# Substitutions in a minibinder against a Pseudovibrio capsid cement protein

The starting design is a helical minibinder of 94 residues, modelled against a capsid cement protein from Pseudovibrio, or possibly one domain of it. Every structure and binding effect described here is computed rather than measured.

Target sequence: MQQFGLIKNFTSQGVTAKYRLIAPGTKGGHTKCAALDEKILGTSGVRGAKDGERLDVYLDGIRPVTFGGDVAFGDPLTSDAQGRAIKAEPASGVTIAIGGHAMCTATAGAVGDMHVLPGYITG

Starting design: GSEKLLDKLLEKGSARKIMRALSRILDFQIEKQGMSEEEVDAKYGKASNKVVAALYKKALKDKKAIRKAWNAFVKAFPKDAEKEIEKILKKEAQ

Structure prediction before any mutation:
Amino acid sequence: MQQFGLIKNFTSQGVTAKYRLIAPGTKGGHTKCAALDEKILGTSGVRGAKDGERLDVYLDGIRPVTFGGDVAFGDPLTSDAQGRAIKAEPASGVTIAIGGHAMCTATAGAVGDMHVLPGYITG
Amino acid sequence: GSEKLLDKLLEKGSARKIMRALSRILDFQIEKQGMSEEEVDAKYGKASNKVVAALYKKALKDKKAIRKAWNAFVKAFPKDAEKEIEKILKKEAQ
């Protein structure tokens, strides 16, 4: 059976909605917002968390994520200011973090699959 | 308003602080103004995403484009929100 993904429980720093991109926080926890040059660790699951609550973060696998813009299958995905996945489109020579790649074609607001594969791309 | 603080952050190359300020401004609408996430996305998401895109695509090299996107984002809010936006940006700039 199998699929056991890598899942780690973290304390949420700030409000974290379900199905969002997760970055390291400043106190060993996590946050929903990813900055340009921060790592993206994975995704939140089916539940949200209030500030200070514990929440599982999914560190690999194919996981649902909320899209913040239109995406096509295979698009590399970075974060908007709400932790939603958007197509990563760095300018020439700019390196940004990604959470992985879209495993579906979808419009903004939809929930769909991302292959969780944290990394960086350069335009 | 917030334009001078933004200029300071752009000169420091502090895209992270600008992104954190965006996140905090949107969270304020949910936490203190009683908006749902759907309402925030419908009203402010597109303008917020243009700031994000400008930061990613311009790598802080085209400060005019980033400033333009920021000003449009601020304009999407009611005029009485501008003071709170400035406070949030100031806090994140520290």

The binder lays helices 2 and 3 across a surface of strands and loops. On helix 2, M19, L22 and L26 rest against target A34, A35, A81 and Q82, while R16, R20 and D27 form salt bridges with target D37, E38 and K32. On helix 3, V52 and Y56 cover target D80, L36 and T78, and E37, D41 and K57 pair with target R20, R84 and E89. Each variant is built on the running best and compared with it, beginning with this design.

## A42K

Binder A42, on helix 3, has no lasting contact with the target. With lysine there, predicted affinity is essentially unchanged, and the starting design stays. K42 makes no steady contact either, which probably explains the indifference, although binder Y56 picks up contacts with target A35 and L36.

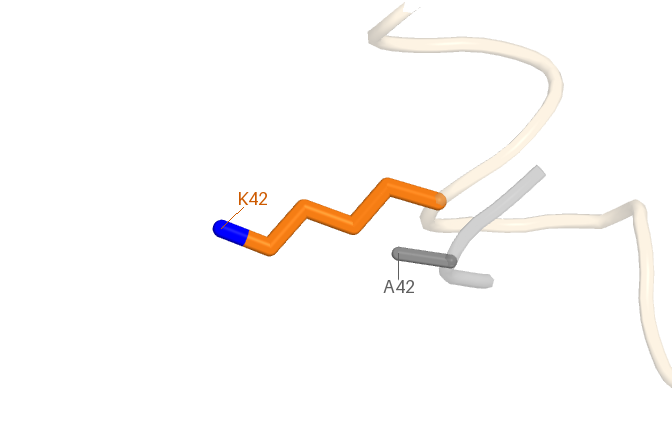
A42K is shown with no target residue near enough to draw; in the close-ups, old side chains are gray, new ones orange and target residues blue. Dashes in these pictures mark polar contacts in a single prediction; the text goes by what most predictions agree on, which may be fewer bonds.

## K58F

Binder K58, further along helix 3, also lacks a steady partner. Phenylalanine comes out about level in the prediction and is not kept. The ring only grazes target A91, probably burying too little surface to matter, while binder R20 switches its salt bridge from target E38 to D37.

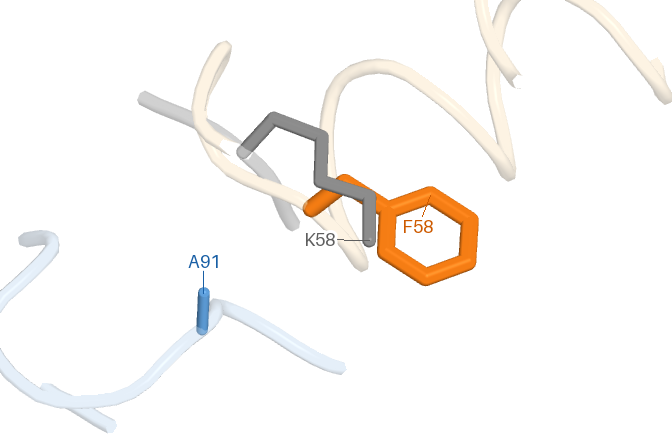
K58F is shown beside target A91.

## E31F

On helix 2, binder E31 lies against target V15. The predicted effect of phenylalanine is strongly negative, and the variant is dropped. An aromatic ring might seem a natural partner for valine, but the model can no longer place the binder reliably, so there are no new contacts to explain the result.

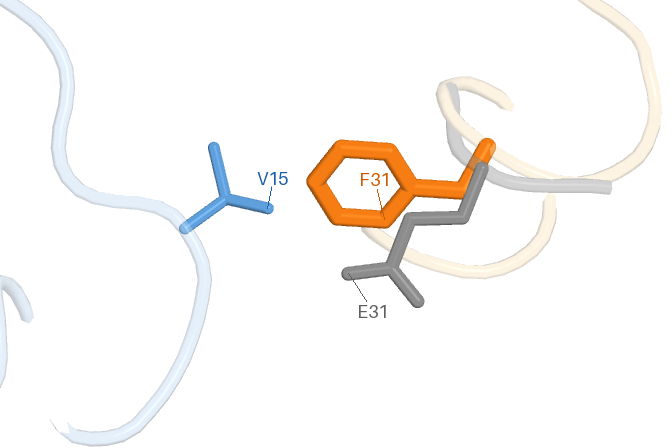
E31F is overlaid on the earlier design's pose, with target V15.

## A15Q/L26F/D41Q/L55I

Binder A15 and L26 rest on target L36 and Q82, D41 pairs with target R84, and L55 brushes target L36. This variant comes out far behind in the prediction and is discarded. No dependable binding pose emerges. Losing the D41 charge or crowding at positions 15 and 26 could contribute, but the substitutions cannot be judged separately.

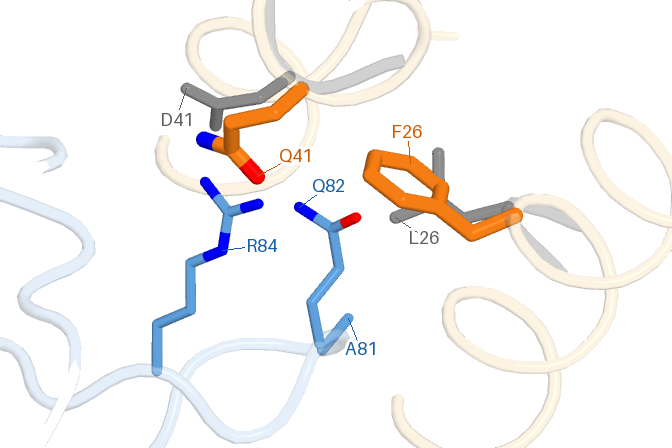
D41Q and L26F are overlaid on the earlier design's pose, with target A81, Q82 and R84.

## D27W

Binder D27, on helix 2, forms a salt bridge with target K32. Tryptophan is predicted to weaken binding greatly, so aspartate stays. The binder's placement becomes uncertain. A plausible cause is that a bulky, neutral ring replaces the small acid that complemented the target's lysine.

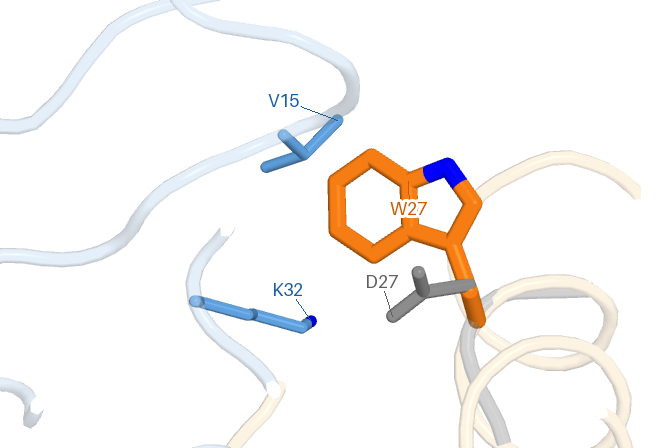
D27W is overlaid on the earlier design's pose, with target V15 and K32.

## M19K/E31F/N49S/L55S

Binder M19 covers target A34 and A35, E31 meets target V15, N49 hydrogen-bonds to the backbone of target G68, and L55 lightly touches target L36. Predicted affinity decreases sharply, and none of these substitutions is kept. Again the model settles on no trustworthy pose. Lysine seems ill suited to an alanine patch, but E31F alone has a similar effect, so this variant says little about the other positions.

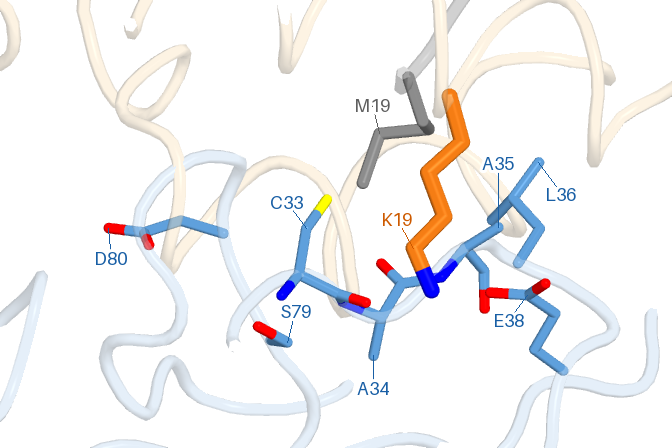
M19K is overlaid on the earlier design's pose, with target residues including A34, A35 and L36.

## V40T

Binder V40, on helix 3, just reaches target Q82. The predicted effect of threonine is neutral, leaving the running best as it is. T40 has no steady contact, while the backbone of binder S23 gains a hydrogen bond to target Q82. The valine's light touch appears dispensable.

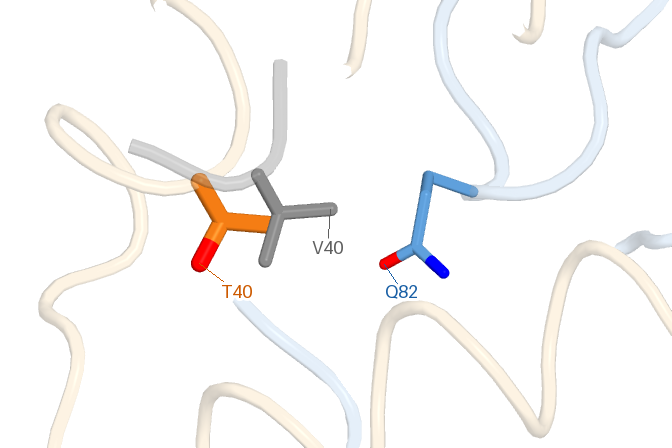
V40T is shown beside target Q82.

## F77M

Binder F77 lies in a loop and makes no sustained contact with the target. Methionine comes out ahead in the prediction, and this variant becomes the running best. M77 stays clear of the target too, but binder N49 now lies against target D80 and hydrogen-bonds to it, and binder Y56 forms a backbone-to-backbone hydrogen bond with target A91. The flexible methionine may act indirectly, letting helix 3 settle differently.

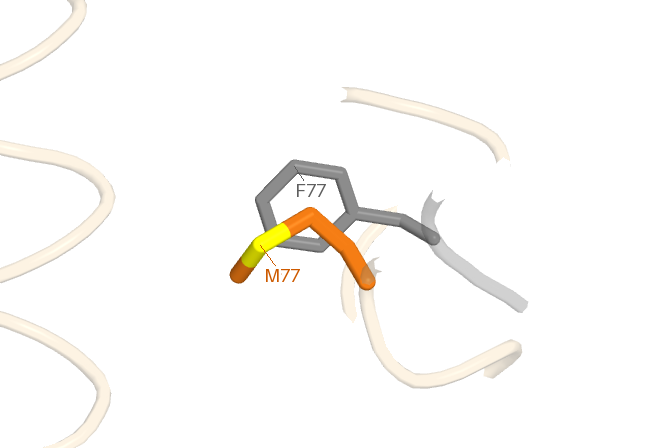
F77M is shown with no target residue close enough to draw.

## R16L

In the running best, binder R16 on helix 2 leans on target A35. Predicted affinity decreases with leucine, so arginine remains. L16 still meets target A35, but binder V52 loses its contact with target D80. With the acidic target residues D37 and E38 nearby, a purely nonpolar side chain may be a poor match.

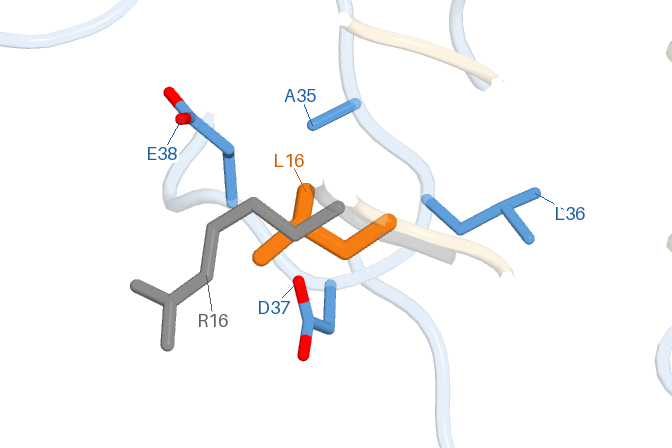
R16L is shown with target A35, L36, D37 and E38.

## Q33L/A53L/Y56I/K90L

Binder Q33 (helix 2), A53 (helix 3) and K90 (helix 5) have no steady target contacts. Y56 sits against target L36 and I96 and bonds through its backbone to target A91. Together, the substitutions are predicted to strengthen binding, and all four enter the running best.

I56 retains the contacts with target L36 and A91, L53 grazes target I86, and L33 and L90 make no lasting contact. Aliphatic side chains may suit this largely hydrophobic patch, though this variant alone cannot assign the credit.

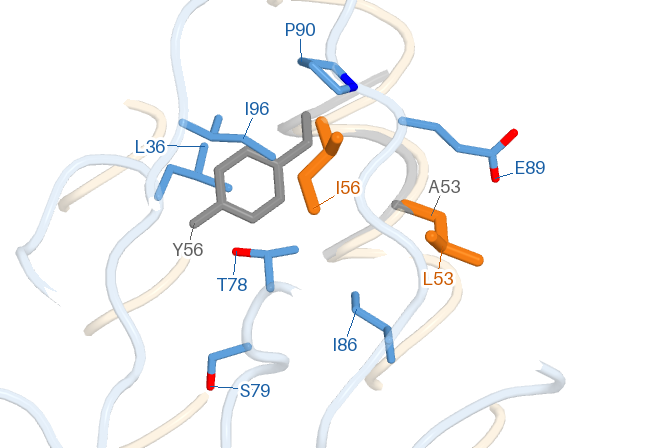
Y56I and A53L are shown with target residues including L36, I86 and I96.

## E11S

Binder E11, on helix 1, has no regular partner on the target. Serine leaves predicted affinity about the same and is not adopted. S11 is likewise away from the interface, so the charge here probably matters little.

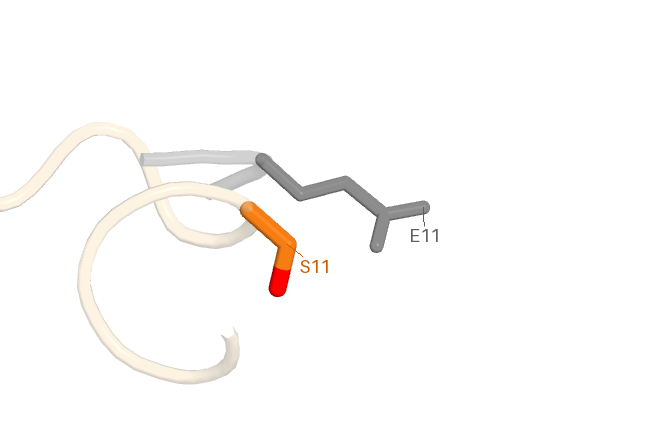
E11S is shown with no target residue within drawing range.

## I56Y

Binder I56 touches target L36 and makes the backbone hydrogen bond with target A91. Restoring tyrosine has a negative predicted effect, and isoleucine stays.

Y56 reaches target L36, T78, I86 and I96 and hydrogen-bonds to target T78 and the S79 backbone. However, the A91 bond disappears, as does the contact of binder R16 with target D37. Tyrosine allowed the A91 bond before L53 arrived, so the two large side chains may crowd each other. This reversal isolates a preference for isoleucine in this background, and shows that more contacts need not mean tighter predicted binding.

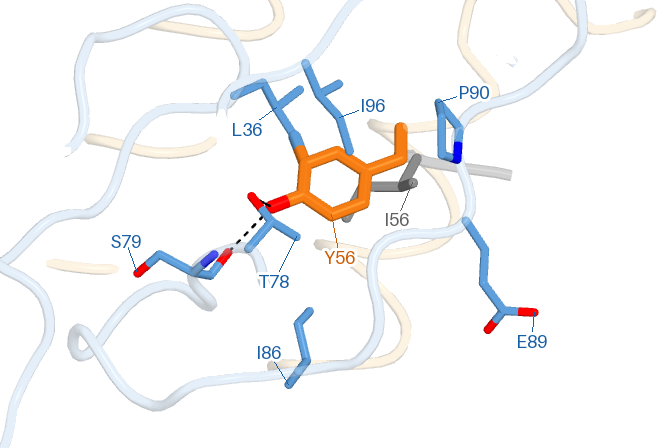
I56Y is shown with target residues including L36, T78, S79, I86 and I96.

## R16Q

Binder R16 now rests against target D37. With glutamine the prediction hardly moves, and the running best keeps arginine. Q16 only skims target L36, D37 and E38. Taken with R16L, tested in an earlier background, this suggests that polarity matters more here than positive charge.

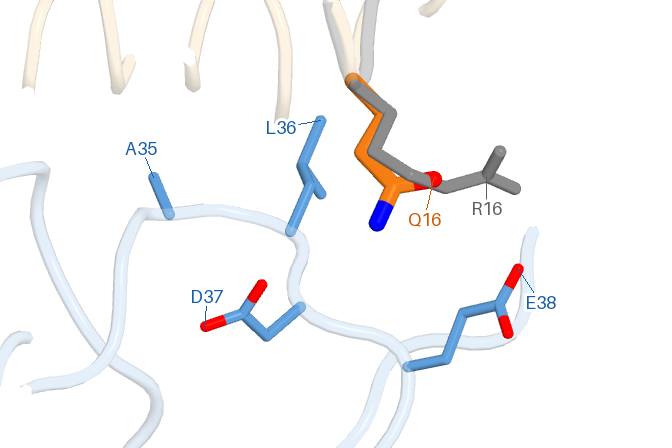
R16Q is shown with target A35, L36, D37 and E38.

## L55G

Binder L55, on helix 3, makes only glancing contact with target L36. Glycine is predicted to weaken binding substantially and is not retained.

G55 still grazes target L36, but binder R16, D41 and N49 lose interactions with target D37, R20 and D80, respectively. Binder S23 gains contact with target A34, and binder E37 pairs with target R20. Glycine tends to destabilize helices and leaves a gap where leucine was, so L55 probably supports the shape that presents the other residues.

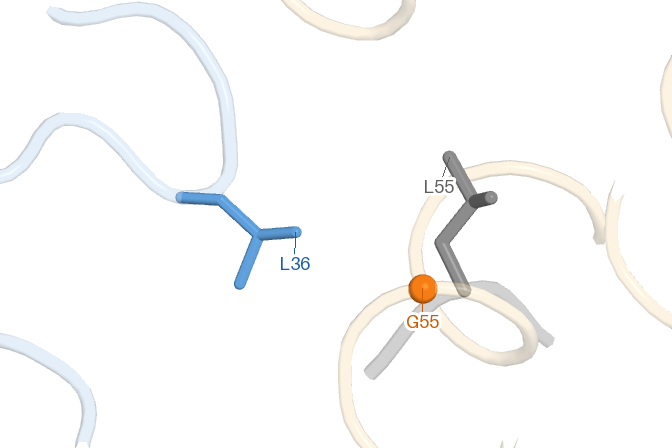
L55G is shown beside target L36.

## V52H

Binder V52, also on helix 3, sits against target D80. Histidine comes out well behind in the prediction, so valine stays.

H52 keeps that contact, reaches target I86 and hydrogen-bonds to the target S79 backbone. Elsewhere, binder R20 and E37 gain salt bridges, M19 trades target L36 for A81, and D27 loses its hydrogen bond to target Q82. The larger, polar ring probably fits poorly and shifts helix 2.

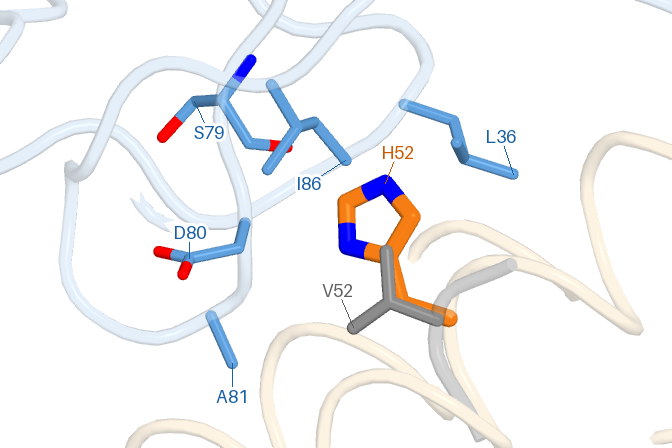
V52H is shown with target L36, S79, D80, A81 and I86.

## E37A

Binder E37, on helix 3, lies against target A17 but has no steady salt bridge with target R20 in the running best. Predicted affinity increases with alanine, and the substitution is carried forward.

A37 lightly touches target A17 and R20, and binder R16 loses contact with target D37. These contacts do not explain the gain. Alanine favors helices, and it may avoid the cost of partly burying an acid when binder D41 already pairs with target R20.

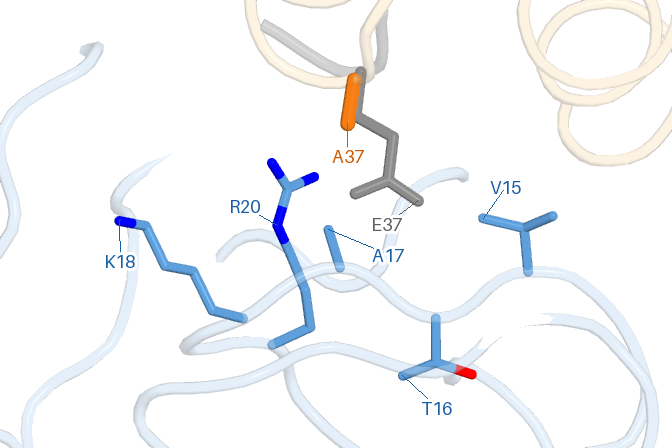
E37A is shown with target V15, T16, A17, K18 and R20.

## The final design

The overall best carries Q33L/E37A/A53L/Y56I/F77M/K90L. It comes out far ahead of the starting design in the prediction, and its interface is modelled with confidence.

Final sequence: GSEKLLDKLLEKGSARKIMRALSRILDFQIEKLGMSAEEVDAKYGKASNKVVLALIKKALKDKKAIRKAWNAFVKAMPKDAEKEIEKILLKEAQ

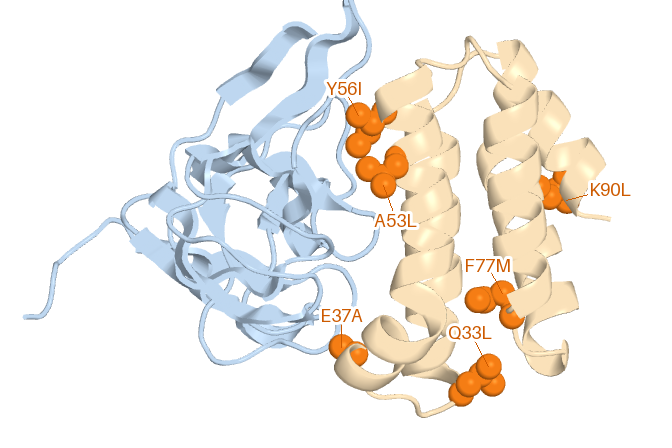
The whole final complex is shown with the target pale blue, the binder pale orange and the side chains that differ from the start as orange spheres.

## What this target wants from a binder

The predictions favor nonpolar contacts supported by well-placed charges. On helix 2, binder M19 covers target A35 and L36, L22 and S23 meet target A81, L26 meets target Q82, and I30 meets target V15. On helix 3, compact, branched side chains are preferred, with V52 against target D80 and I56 against target L36.

Among the polar contacts, binder D27 pairs with target K32, D41 with target R20 and R84, and K57 with target E89, while N49 hydrogen-bonds to target G68 and D80. Of these positions, only 27 is tested alone, so the case for the rest comes mainly from the modelled structure. The predictions also favor a polar side chain at binder position 16, alanine at 37, leucine at 55 and methionine at 77.

The substitutions to avoid, according to the predictions, are bulky rings at binder positions 27, 31 and 52, tyrosine at 56 alongside L53, leucine at 16 and glycine at 55. Extra contacts from one large side chain appear less valuable than a fit that keeps both helices seated.